# Redesigning an antibody against a bacterial stress-response A/B barrel domain-containing protein

Target sequence: MINHGVVFTLKSDSVLSLEAFLTEALKLKKIDGLMDFQIVRETSPKNKFEFGLFMKFKNPKTYQYYNNHPDHVSFVQNIWIPNVEDFMEIDYEKIL

Starting antibody Fv, with each chain numbered sequentially: VH: EVQLVQSGAEVKKPGASVKVSCKASGYTFTEDYFYWVRQAPGQGLEWIGEIFHSGRYKNFNEKFKSRATLTVDTSTSTAYLELSSLRSEDTAVYYCAREDDEDYWGQGTLVTVSS VL: DIQMTQSPSSLSASVGDRVTITCKASQNIYRGLAWFQQKPGKAPKGLIRSANELESGVPSRFSGSGSGTDFTLTISSLQPEDFATYYCQQDDGAQTTFGQGTKVEIK

The two are predicted to dock like this:
């Protein structure tokens, strides 16, 4: 099981509203192999990022399928890059 | 309780095709993989391929890629394996399996290929 | 393709014995290894996932260890119902592959 998380903040002058951006992000849920999709808001003042996307994949081959999927590539190029100011990714697996 | 019930035994001639069904019940058919494994008499387990519940993601053992077709009918919660251009060495028990939080296997389907 | 080699191919043991089966991957598969049990005429049954996580309902006498290329299934005290064939499986690579199996027989 591979967990993929990204925390991010939108540009102050982003082309899309928050609602429109999140509506586009939610479409990623339809990509086969993506499980437990969550869109979350940061609630701690200790972190500079405002939102997060979290998801799971059975194994590396299903994660690679997502990463290379045309809808994901299109989302990154047409939605993510124009609107996201800063982000941090973490890929992790359960140890305990 | 989750159950995987497979179609019955089949006898085929070389060159024919076979389609094995695997009906899932007792569970919502979402965020889940079906995979197919076969076992020739007296031999070990051999992975054929896997398919996601929506039917778009598929992956195959290269040995079978040209002859195997995996499909899912979501309305009946049924996965299918079709194997074409059968040979005598395709004689085996064919299993469907599902893995999410728990491991579930069908009862197996004997496919016999003989002239 | 990632090759999985089990050792031994077969073994004879008595009830109460400690049994150890090894599985070696041809390349690093991290913890992407599962163990299965199969009795004659039956479908395989999952025992362990992710190298060391017991499947639901599996007795605690079963344990898995290892990461990378070298993995071990241990049965701490063999019971009559444990005489079966055991398979390792990797799903880390582009293809899923099984080991050739280890038959555990009554001595």
């Amino acid at each position: 099981m591979i967990n993929h998380g990204v925390v991010f903040t939108l540009k102050s002058d982003s082309v899309l509203s928050l609602e429109a951006f999140l509506t586009e992000a939610l479409k990623l849920k339809k990509i086969d192999g993506l499980m437990d999709f969550q869109i979350v808001r940061e609630t701690s003042p200790k972190n500079k990022f405002e939102f997060g996307l979290f998801m799971k994949f059975k194994n590396p081959k299903t994660y690679q399928y997502y990463n290379n999927h045309p809808d994901h590539v299109s989302f990154v190029q047409n939605i993510w890059i124009p609107n996201v100011e800063d982000f941090m990714e973490i890929d992790y697996e359960k140890i305990l | 309780e989750v159950q995987l019930v497979q179609s019955g035994a089949e006898v085929k001639k070389p060159g024919a095709s076979v389609k094995v069904s695997c009906k899932a019940s007792g569970y919502t058919f979402t965020e889940d993989y079906f995979y197919w494994v076969r076992q020739a008499p007296g031999q070990g387990l051999e992975w054929i391929g896997e398919i996601f519940h929506s039917g778009r993601y598929k992956n195959f053992n290269e040995k079978f890629k040209s002859r195997a077709t995996l499909t899912v009918d979501t309305s009946t919660s049924t996965a299918y394996l079709e194997l074409s251009s059968l040979r005598s060495e395709d004689t085996a028990v064919y299993y469907c399996a599902r893995e999410d939080d728990e491991d579930y296997w069908g009862q197996g389907t004997l496919v016999t290929v003989s002239s | 393709d990632i090759q999985m080699t089990q050792s031994p191919s077969s073994l004879s043991a008595s009830v109460g014995d400690r049994v150890t089966i090894t599985c070696k991957a041809s390349q690093n598969i991290y913890r992407g290894l599962a163990w299965f049990q199969q009795k004659p005429g039956k479908a395989p049954k999952g025992l362990i996932r992710s190298a060391n996580e017991l499947e639901s309902g599996v007795p605690s006498r079963f344990s898995g260890s290892g990461s990378g290329t070298d993995f071990t299934l241990t049965i701490s005290s063999l019971q009559p119902e444990d005489f079966a064939t055991y398979y390792c499986q990797q799903d880390d690579g582009a293809q899923t592959t099984f080991g050739q199996g280890t038959k555990v027989e009554i001595k």

Every structure and binding outcome here is a prediction from modeling, and none has been measured.

## Light-chain Asp92Asn and Ala94Val

Would dropping this mutant mean missing a better binder? No, predicted binding declines. The original CDR-L3 residues only graze target Pro60 and Lys61, yet the mutant cannot be placed reliably on the target. Such faint contacts don't explain the loss, and the parent sequence stays.

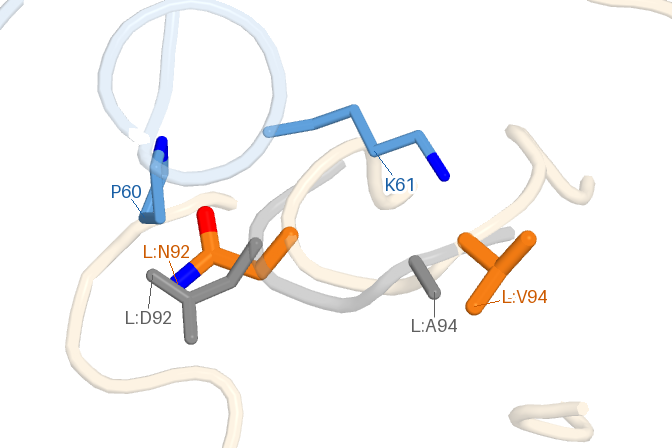
Light-chain Asp92Asn and Ala94Val near target Pro60 and Lys61, with old side chains gray, new ones orange and target residues blue. Only one of the repeated predictions is pictured each time, with dashes for its possible hydrogen bonds; the text counts only contacts that most of the models share.

## Light-chain Asn52Phe and Asp92Asn

Do these substitutions help or harm? They help predicted binding. In CDR-L2, Asn52 has no lasting contact, whereas Phe52 lies against target Lys94, Ile95 and Leu96, a largely greasy surface that plausibly suits an aromatic ring. Asn92 settles against target Pro60, and light-chain Glu53 gains a salt bridge to target Lys94. Both substitutions enter the parent sequence.

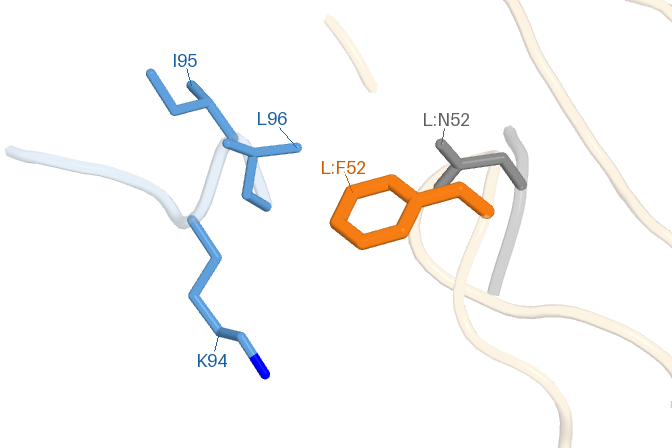
Light-chain Asn52Phe beside target Lys94, Ile95 and Leu96.

## Heavy-chain Arg56His and Tyr57Val

Would ordering this mutant give me a better binder? No, the model predicts a much worse one, with no dependable pose. In the parent's CDR-H2, Arg56 forms a salt bridge with target Asp32 and hydrogen-bonds to the target Lys30 backbone, while Tyr57 covers target Asp32, Thr62 and Tyr65. The shorter replacements probably cannot span this site. Neither is kept.

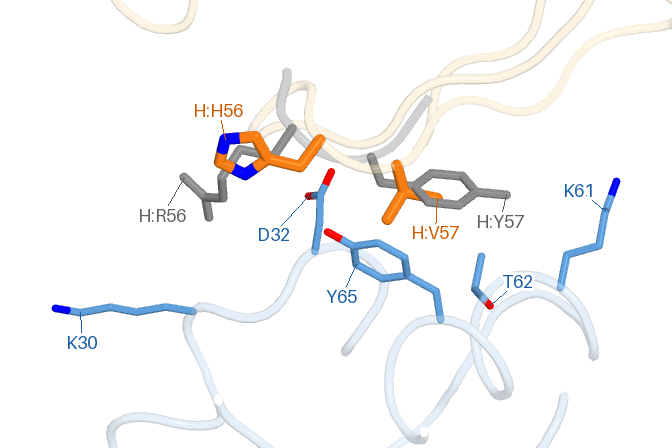
Heavy-chain Arg56His and Tyr57Val near target Lys30, Asp32, Thr62 and Tyr65.

## Heavy-chain Gly55Leu with light-chain Asp91Ser and Ala94Leu

Does this trio reduce binding? Yes, sharply in the prediction, which finds no convincing pose. Gly55 skims target Asp32, Asp91 borders target Lys58 through Lys61, and Ala94 grazes target Lys61. Leucine might crowd the interface or strain the CDR-H2 turn, but no single substitution can be blamed. The parent sequence stands.

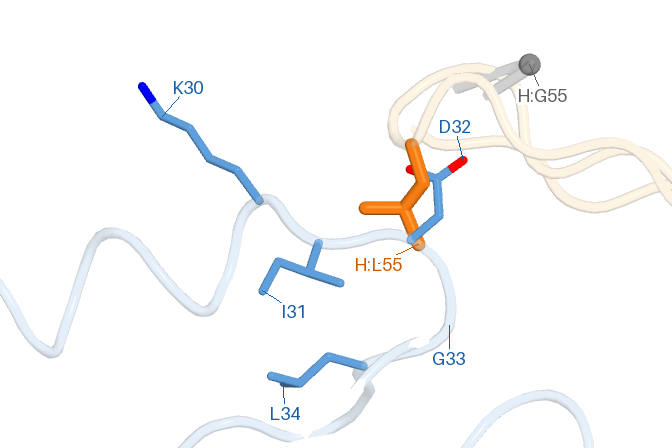
Heavy-chain Gly55Leu, laid onto the parent's pose, near target Lys30 through Leu34.

## Heavy-chain Tyr33Gln, Ser54Arg and Glu99Asp

What do these substitutions do to affinity? They lower predicted affinity and leave the pose uncertain. In the parent, Tyr33 rests on target Lys58 and Thr62, Ser54 hydrogen-bonds to target Asp32, and Glu99 pairs with target Lys58. Removing a ring, enlarging a small hydrogen-bonding residue and shortening an acid could each spoil the fit. None carries forward.

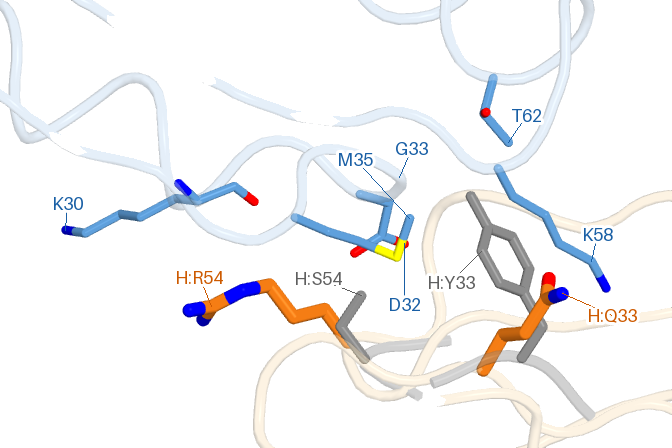
Heavy-chain Tyr33Gln and Ser54Arg near target Asp32, Lys58 and Thr62.

## Heavy-chain Asp32Tyr with light-chain Gly32His and Thr96Asp

Is binding lower or higher after these substitutions? Higher, the model predicts. Light-chain His32 reaches target Ile2 and Pro60, where glycine made no steady contact, and Asp96 turns threonine's hydrogen bond with target Lys61 into a salt bridge. Light-chain Asp91 gains a hydrogen bond to target Asn59, though Asn92 eases off target Pro60. Heavy-chain position 32 has no steady contact either way, so the light chain likely supplies the gain. All three join the parent sequence.

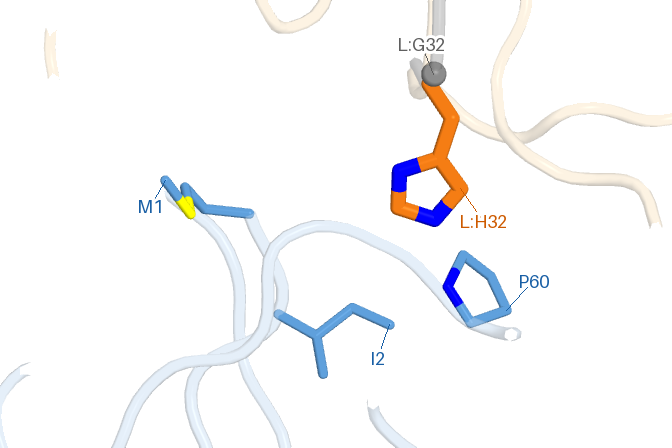
Light-chain Gly32His beside target Met1, Ile2 and Pro60.

## Heavy-chain Glu31Lys with light-chain Asn92Tyr

Would I miss a better binder by skipping this mutant? No, it is expected to bind about the same. Glu31 contacts target Met35 and the Asp36 backbone, despite Asp36's like charge. Lys31 instead hydrogen-bonds to the target Lys29 and Leu34 backbones. Tyr92 leans on target Pro60, but light-chain His32 loses that contact and light-chain Phe52 loses target Ile95. Gains and losses may cancel, and the parent sequence stays.

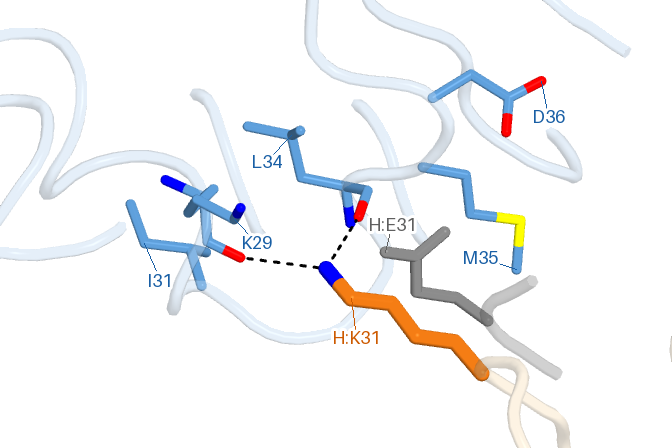
Heavy-chain Glu31Lys near target Lys29, Leu34, Met35 and Asp36.

## Light-chain Phe52Trp, Asp91Tyr and Asn92Arg

Plainly, does this combination help or harm? It harms predicted binding badly, and no reliable pose emerges. All three side chains grow: Phe52 already fits against target Lys94 through Leu96, Asp91 hydrogen-bonds to target Asn59, and Asn92 skirts target Pro60. Crowding is a possible cause, as is the lost acid. The mutant is set aside.

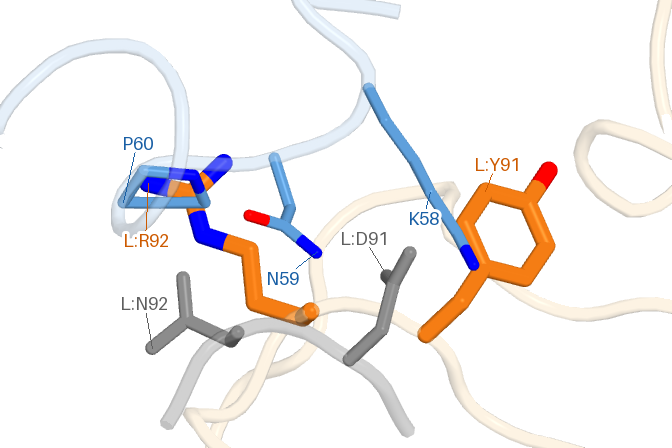
Light-chain Asp91Tyr and Asn92Arg near target Lys58, Asn59 and Pro60.

## Heavy-chain Phe52Leu and Asn59Gln

Would this pair buy me a better binder? No, a far worse one is predicted, without a trustworthy pose. Heavy-chain Phe52 lies over target Asp32 and Gly33, while Asn59 only brushes target Lys61. A flat ring may fit the exposed backbone at glycine better than branched leucine does, although Gln59 could also contribute. The parent sequence remains.

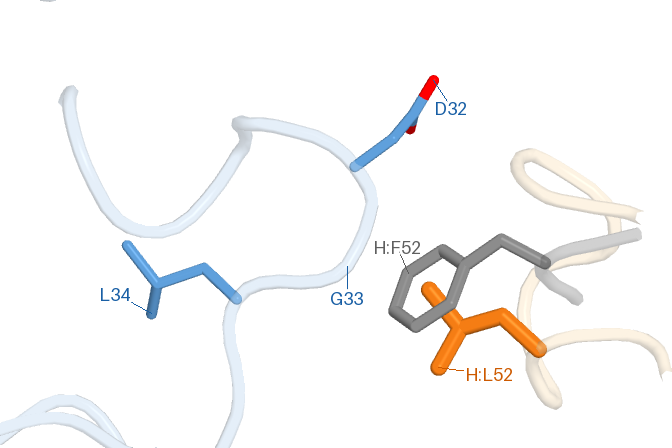
Heavy-chain Phe52Leu beside target Asp32, Gly33 and Leu34.

## Heavy-chain Phe52Tyr and Tyr57His

Do these swaps weaken binding? No, predicted binding holds. Tyr52 still covers target Asp32 and Gly33, and His57 preserves the contacts with target Asp32, Thr62 and Tyr65. Heavy-chain Tyr33 picks up target Gly33 and Met35, while Arg56 loses its backbone hydrogen bond to target Asp32. Set beside the leucine and valine mutants, this suggests that both positions favor rings. The parent sequence is unchanged.

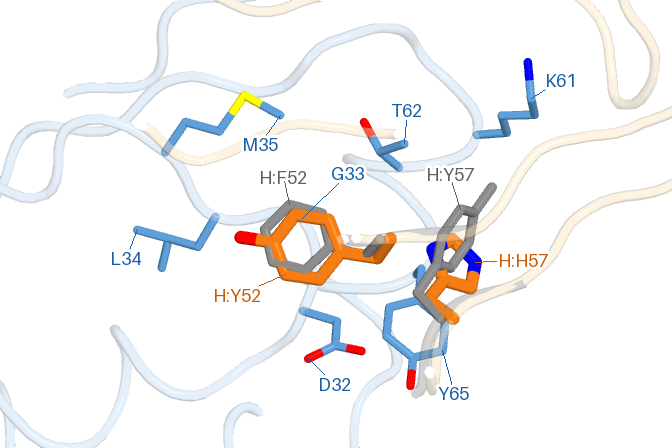
Heavy-chain Phe52Tyr and Tyr57His near target Asp32, Gly33, Thr62 and Tyr65.

## Light-chain Glu53Tyr and Ala94Tyr

How does affinity respond to these tyrosines? It falls in the model. Tyr53 hydrogen-bonds to target Lys94 and rests against it, but gives up glutamate's salt bridge. Tyr94, like alanine, hardly reaches target Lys61, and light-chain Asp91 loses its hydrogen bond to target Asn59. The lost polar pairings may outweigh the added packing. Neither substitution is kept.

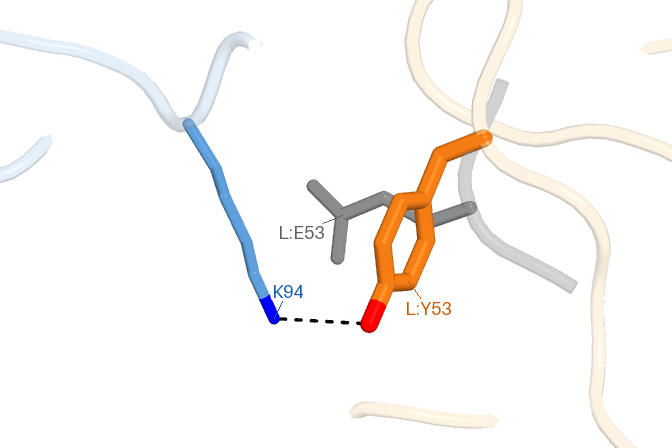
Light-chain Glu53Tyr beside target Lys94.

## Heavy-chain Tyr33Phe and Asp100Arg

Does this mutant bind more weakly or more tightly? More tightly, by prediction. Phe33 retains the contacts with target Lys58 and Thr62, so the hydroxyl looks dispensable. In CDR-H3, Asp100 has no stable partner, whereas long, positive Arg100 forms a salt bridge with target Asp36, the likeliest source of the gain. Light-chain Glu53 also nestles against target Lys94. The parent sequence takes both substitutions.

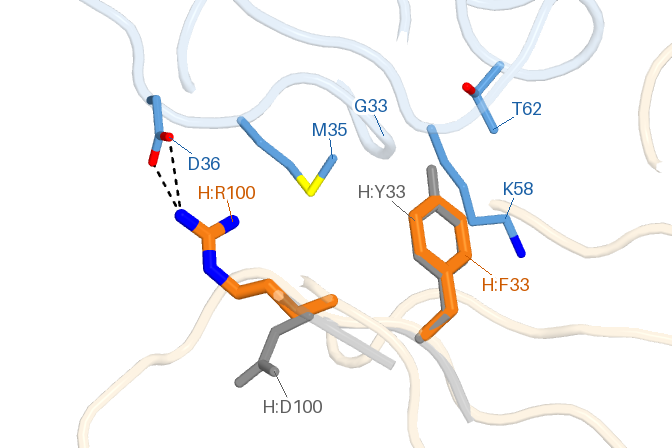
Heavy-chain Tyr33Phe and Asp100Arg near target Asp36, Lys58 and Thr62.

## Heavy-chain Glu31Lys with light-chain Glu53Asp

Would leaving this mutant out cost me a better binder? No, computed binding drops. Lys31 again trades the target Asp36 backbone for those of Lys29 and Leu34, this time retaining Met35, which heavy-chain Arg100 now touches too. The shorter Asp53 keeps the salt bridge to target Lys94 but loses the packing. These contacts don't clearly explain the decline, and the parent sequence stays.

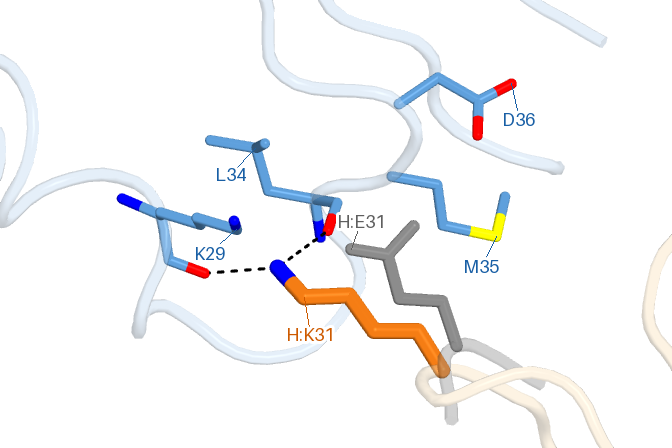
Heavy-chain Glu31Lys near target Lys29, Leu34, Met35 and Asp36.

## Heavy-chain Arg56Lys with light-chain Gln95Glu

Is this pair a help or a harm? Neither, really, in the prediction. Lys56 keeps its packing and backbone hydrogen bond with target Asp32, but loses arginine's salt bridge and its bond to the target Lys30 backbone. Those lost interactions may therefore be expendable. Position 95 only skims target Lys61 in either form. The parent sequence is retained.

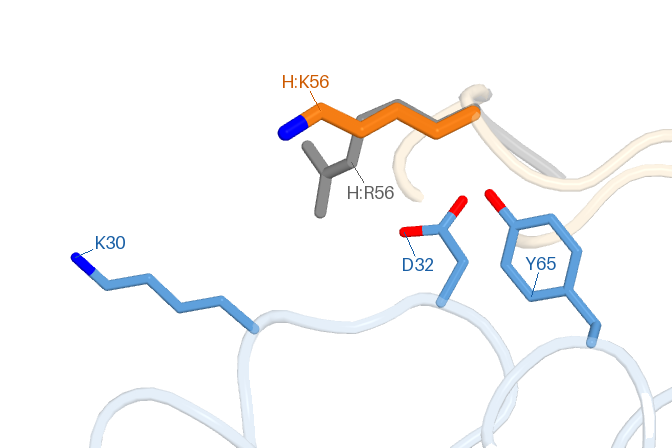
Heavy-chain Arg56Lys near target Lys30, Asp32 and Tyr65.

## Light-chain Tyr30Arg and Asn92Tyr

Would ordering this mutant improve on what I have? Yes, it is predicted to bind better. In CDR-L1, Arg30 forms a salt bridge with target Glu93, where tyrosine had no steady contact. Tyr92 rests on target Pro60, while light-chain His32 shifts from Pro60 to target Asn59 and Glu93, hydrogen-bonding to the latter. Heavy-chain Glu50 loses its salt bridge to target Lys61, and light-chain Glu53 its packing on target Lys94. Engaging Glu93 plausibly outweighs those losses. Both substitutions carry forward.

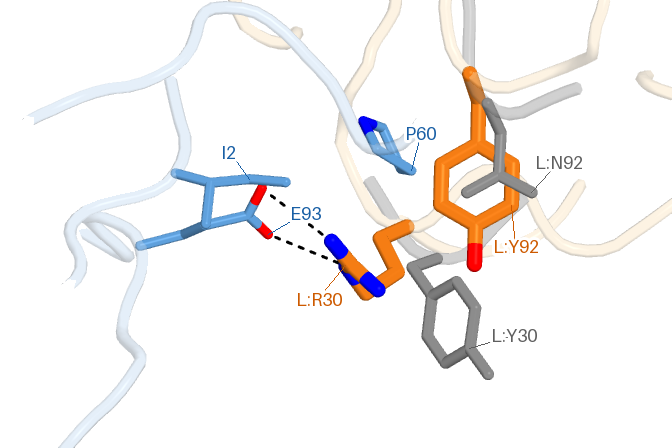
Light-chain Tyr30Arg and Asn92Tyr near target Ile2, Pro60 and Glu93.

## Light-chain Glu53Asp and Ala94Asp

Do these aspartates reduce binding? No, modeled binding holds steady. Asp53 preserves the salt bridge to target Lys94, suggesting that charge matters more than length here. Asp94 stays at the fringe of target Lys61, though heavy-chain Glu50 regains its salt bridge to that lysine. The parent sequence stays.

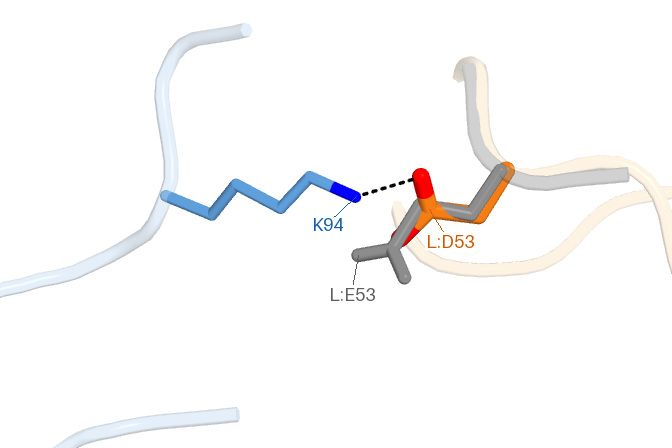
Light-chain Glu53Asp beside target Lys94.

## What this target wants from a binder

The best design is the Tyr30Arg and Asn92Tyr mutant, which has a confidently modeled interface and is predicted to bind far better than the start. Altogether it carries heavy-chain Asp32Tyr, Tyr33Phe and Asp100Arg, plus light-chain Tyr30Arg, Gly32His, Asn52Phe, Asn92Tyr and Thr96Asp.

Final sequence: VH: EVQLVQSGAEVKKPGASVKVSCKASGYTFTEYFFYWVRQAPGQGLEWIGEIFHSGRYKNFNEKFKSRATLTVDTSTSTAYLELSSLRSEDTAVYYCARERDEDYWGQGTLVTVSS VL: DIQMTQSPSSLSASVGDRVTITCKASQNIRRHLAWFQQKPGKAPKGLIRSAFELESGVPSRFSGSGSGTDFTLTISSLQPEDFATYYCQQDYGAQDTFGQGTKVEIK

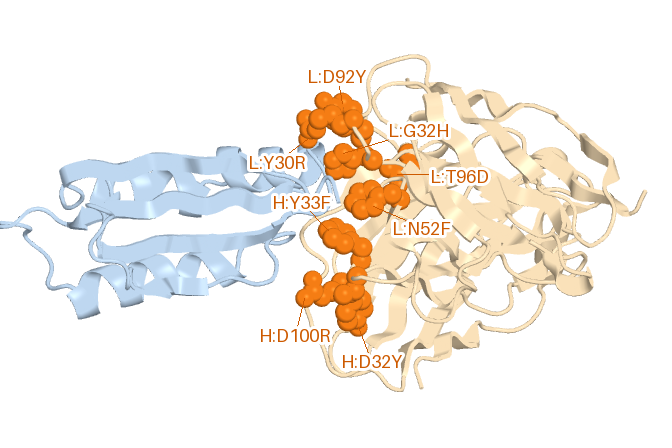
The final complex, with the target pale blue, the binder pale orange and side chains that differ from the start as orange spheres.

Because substitutions came in groups, each position's role is an inference. On the heavy chain, the predictions favor rings at 33, 52 and 57, covering target Asp32, Gly33, Met35, Lys58, Thr62 and Tyr65. They also favor Ser54 and a long, basic residue at 56 beside target Asp32, Arg100 opposite target Asp36, and acids at 50 and 99, which both pair with target Lys58 in the final model.

On the light chain, they favor Phe52 against target Lys94 through Leu96 and an acid at 53 for Lys94. Arg30 and His32 suit target Glu93, Asp91 sits against target Asn59, and Tyr92 covers target Pro60.

The predictions argue against replacing the heavy-chain rings with nonaromatic side chains, removing the charge at light-chain 53, or adding bulk at heavy-chain 55 and light-chain 91 and 94. Each improvement instead gives a previously idle position a chemically matched contact while leaving the grip around target Asp32 intact.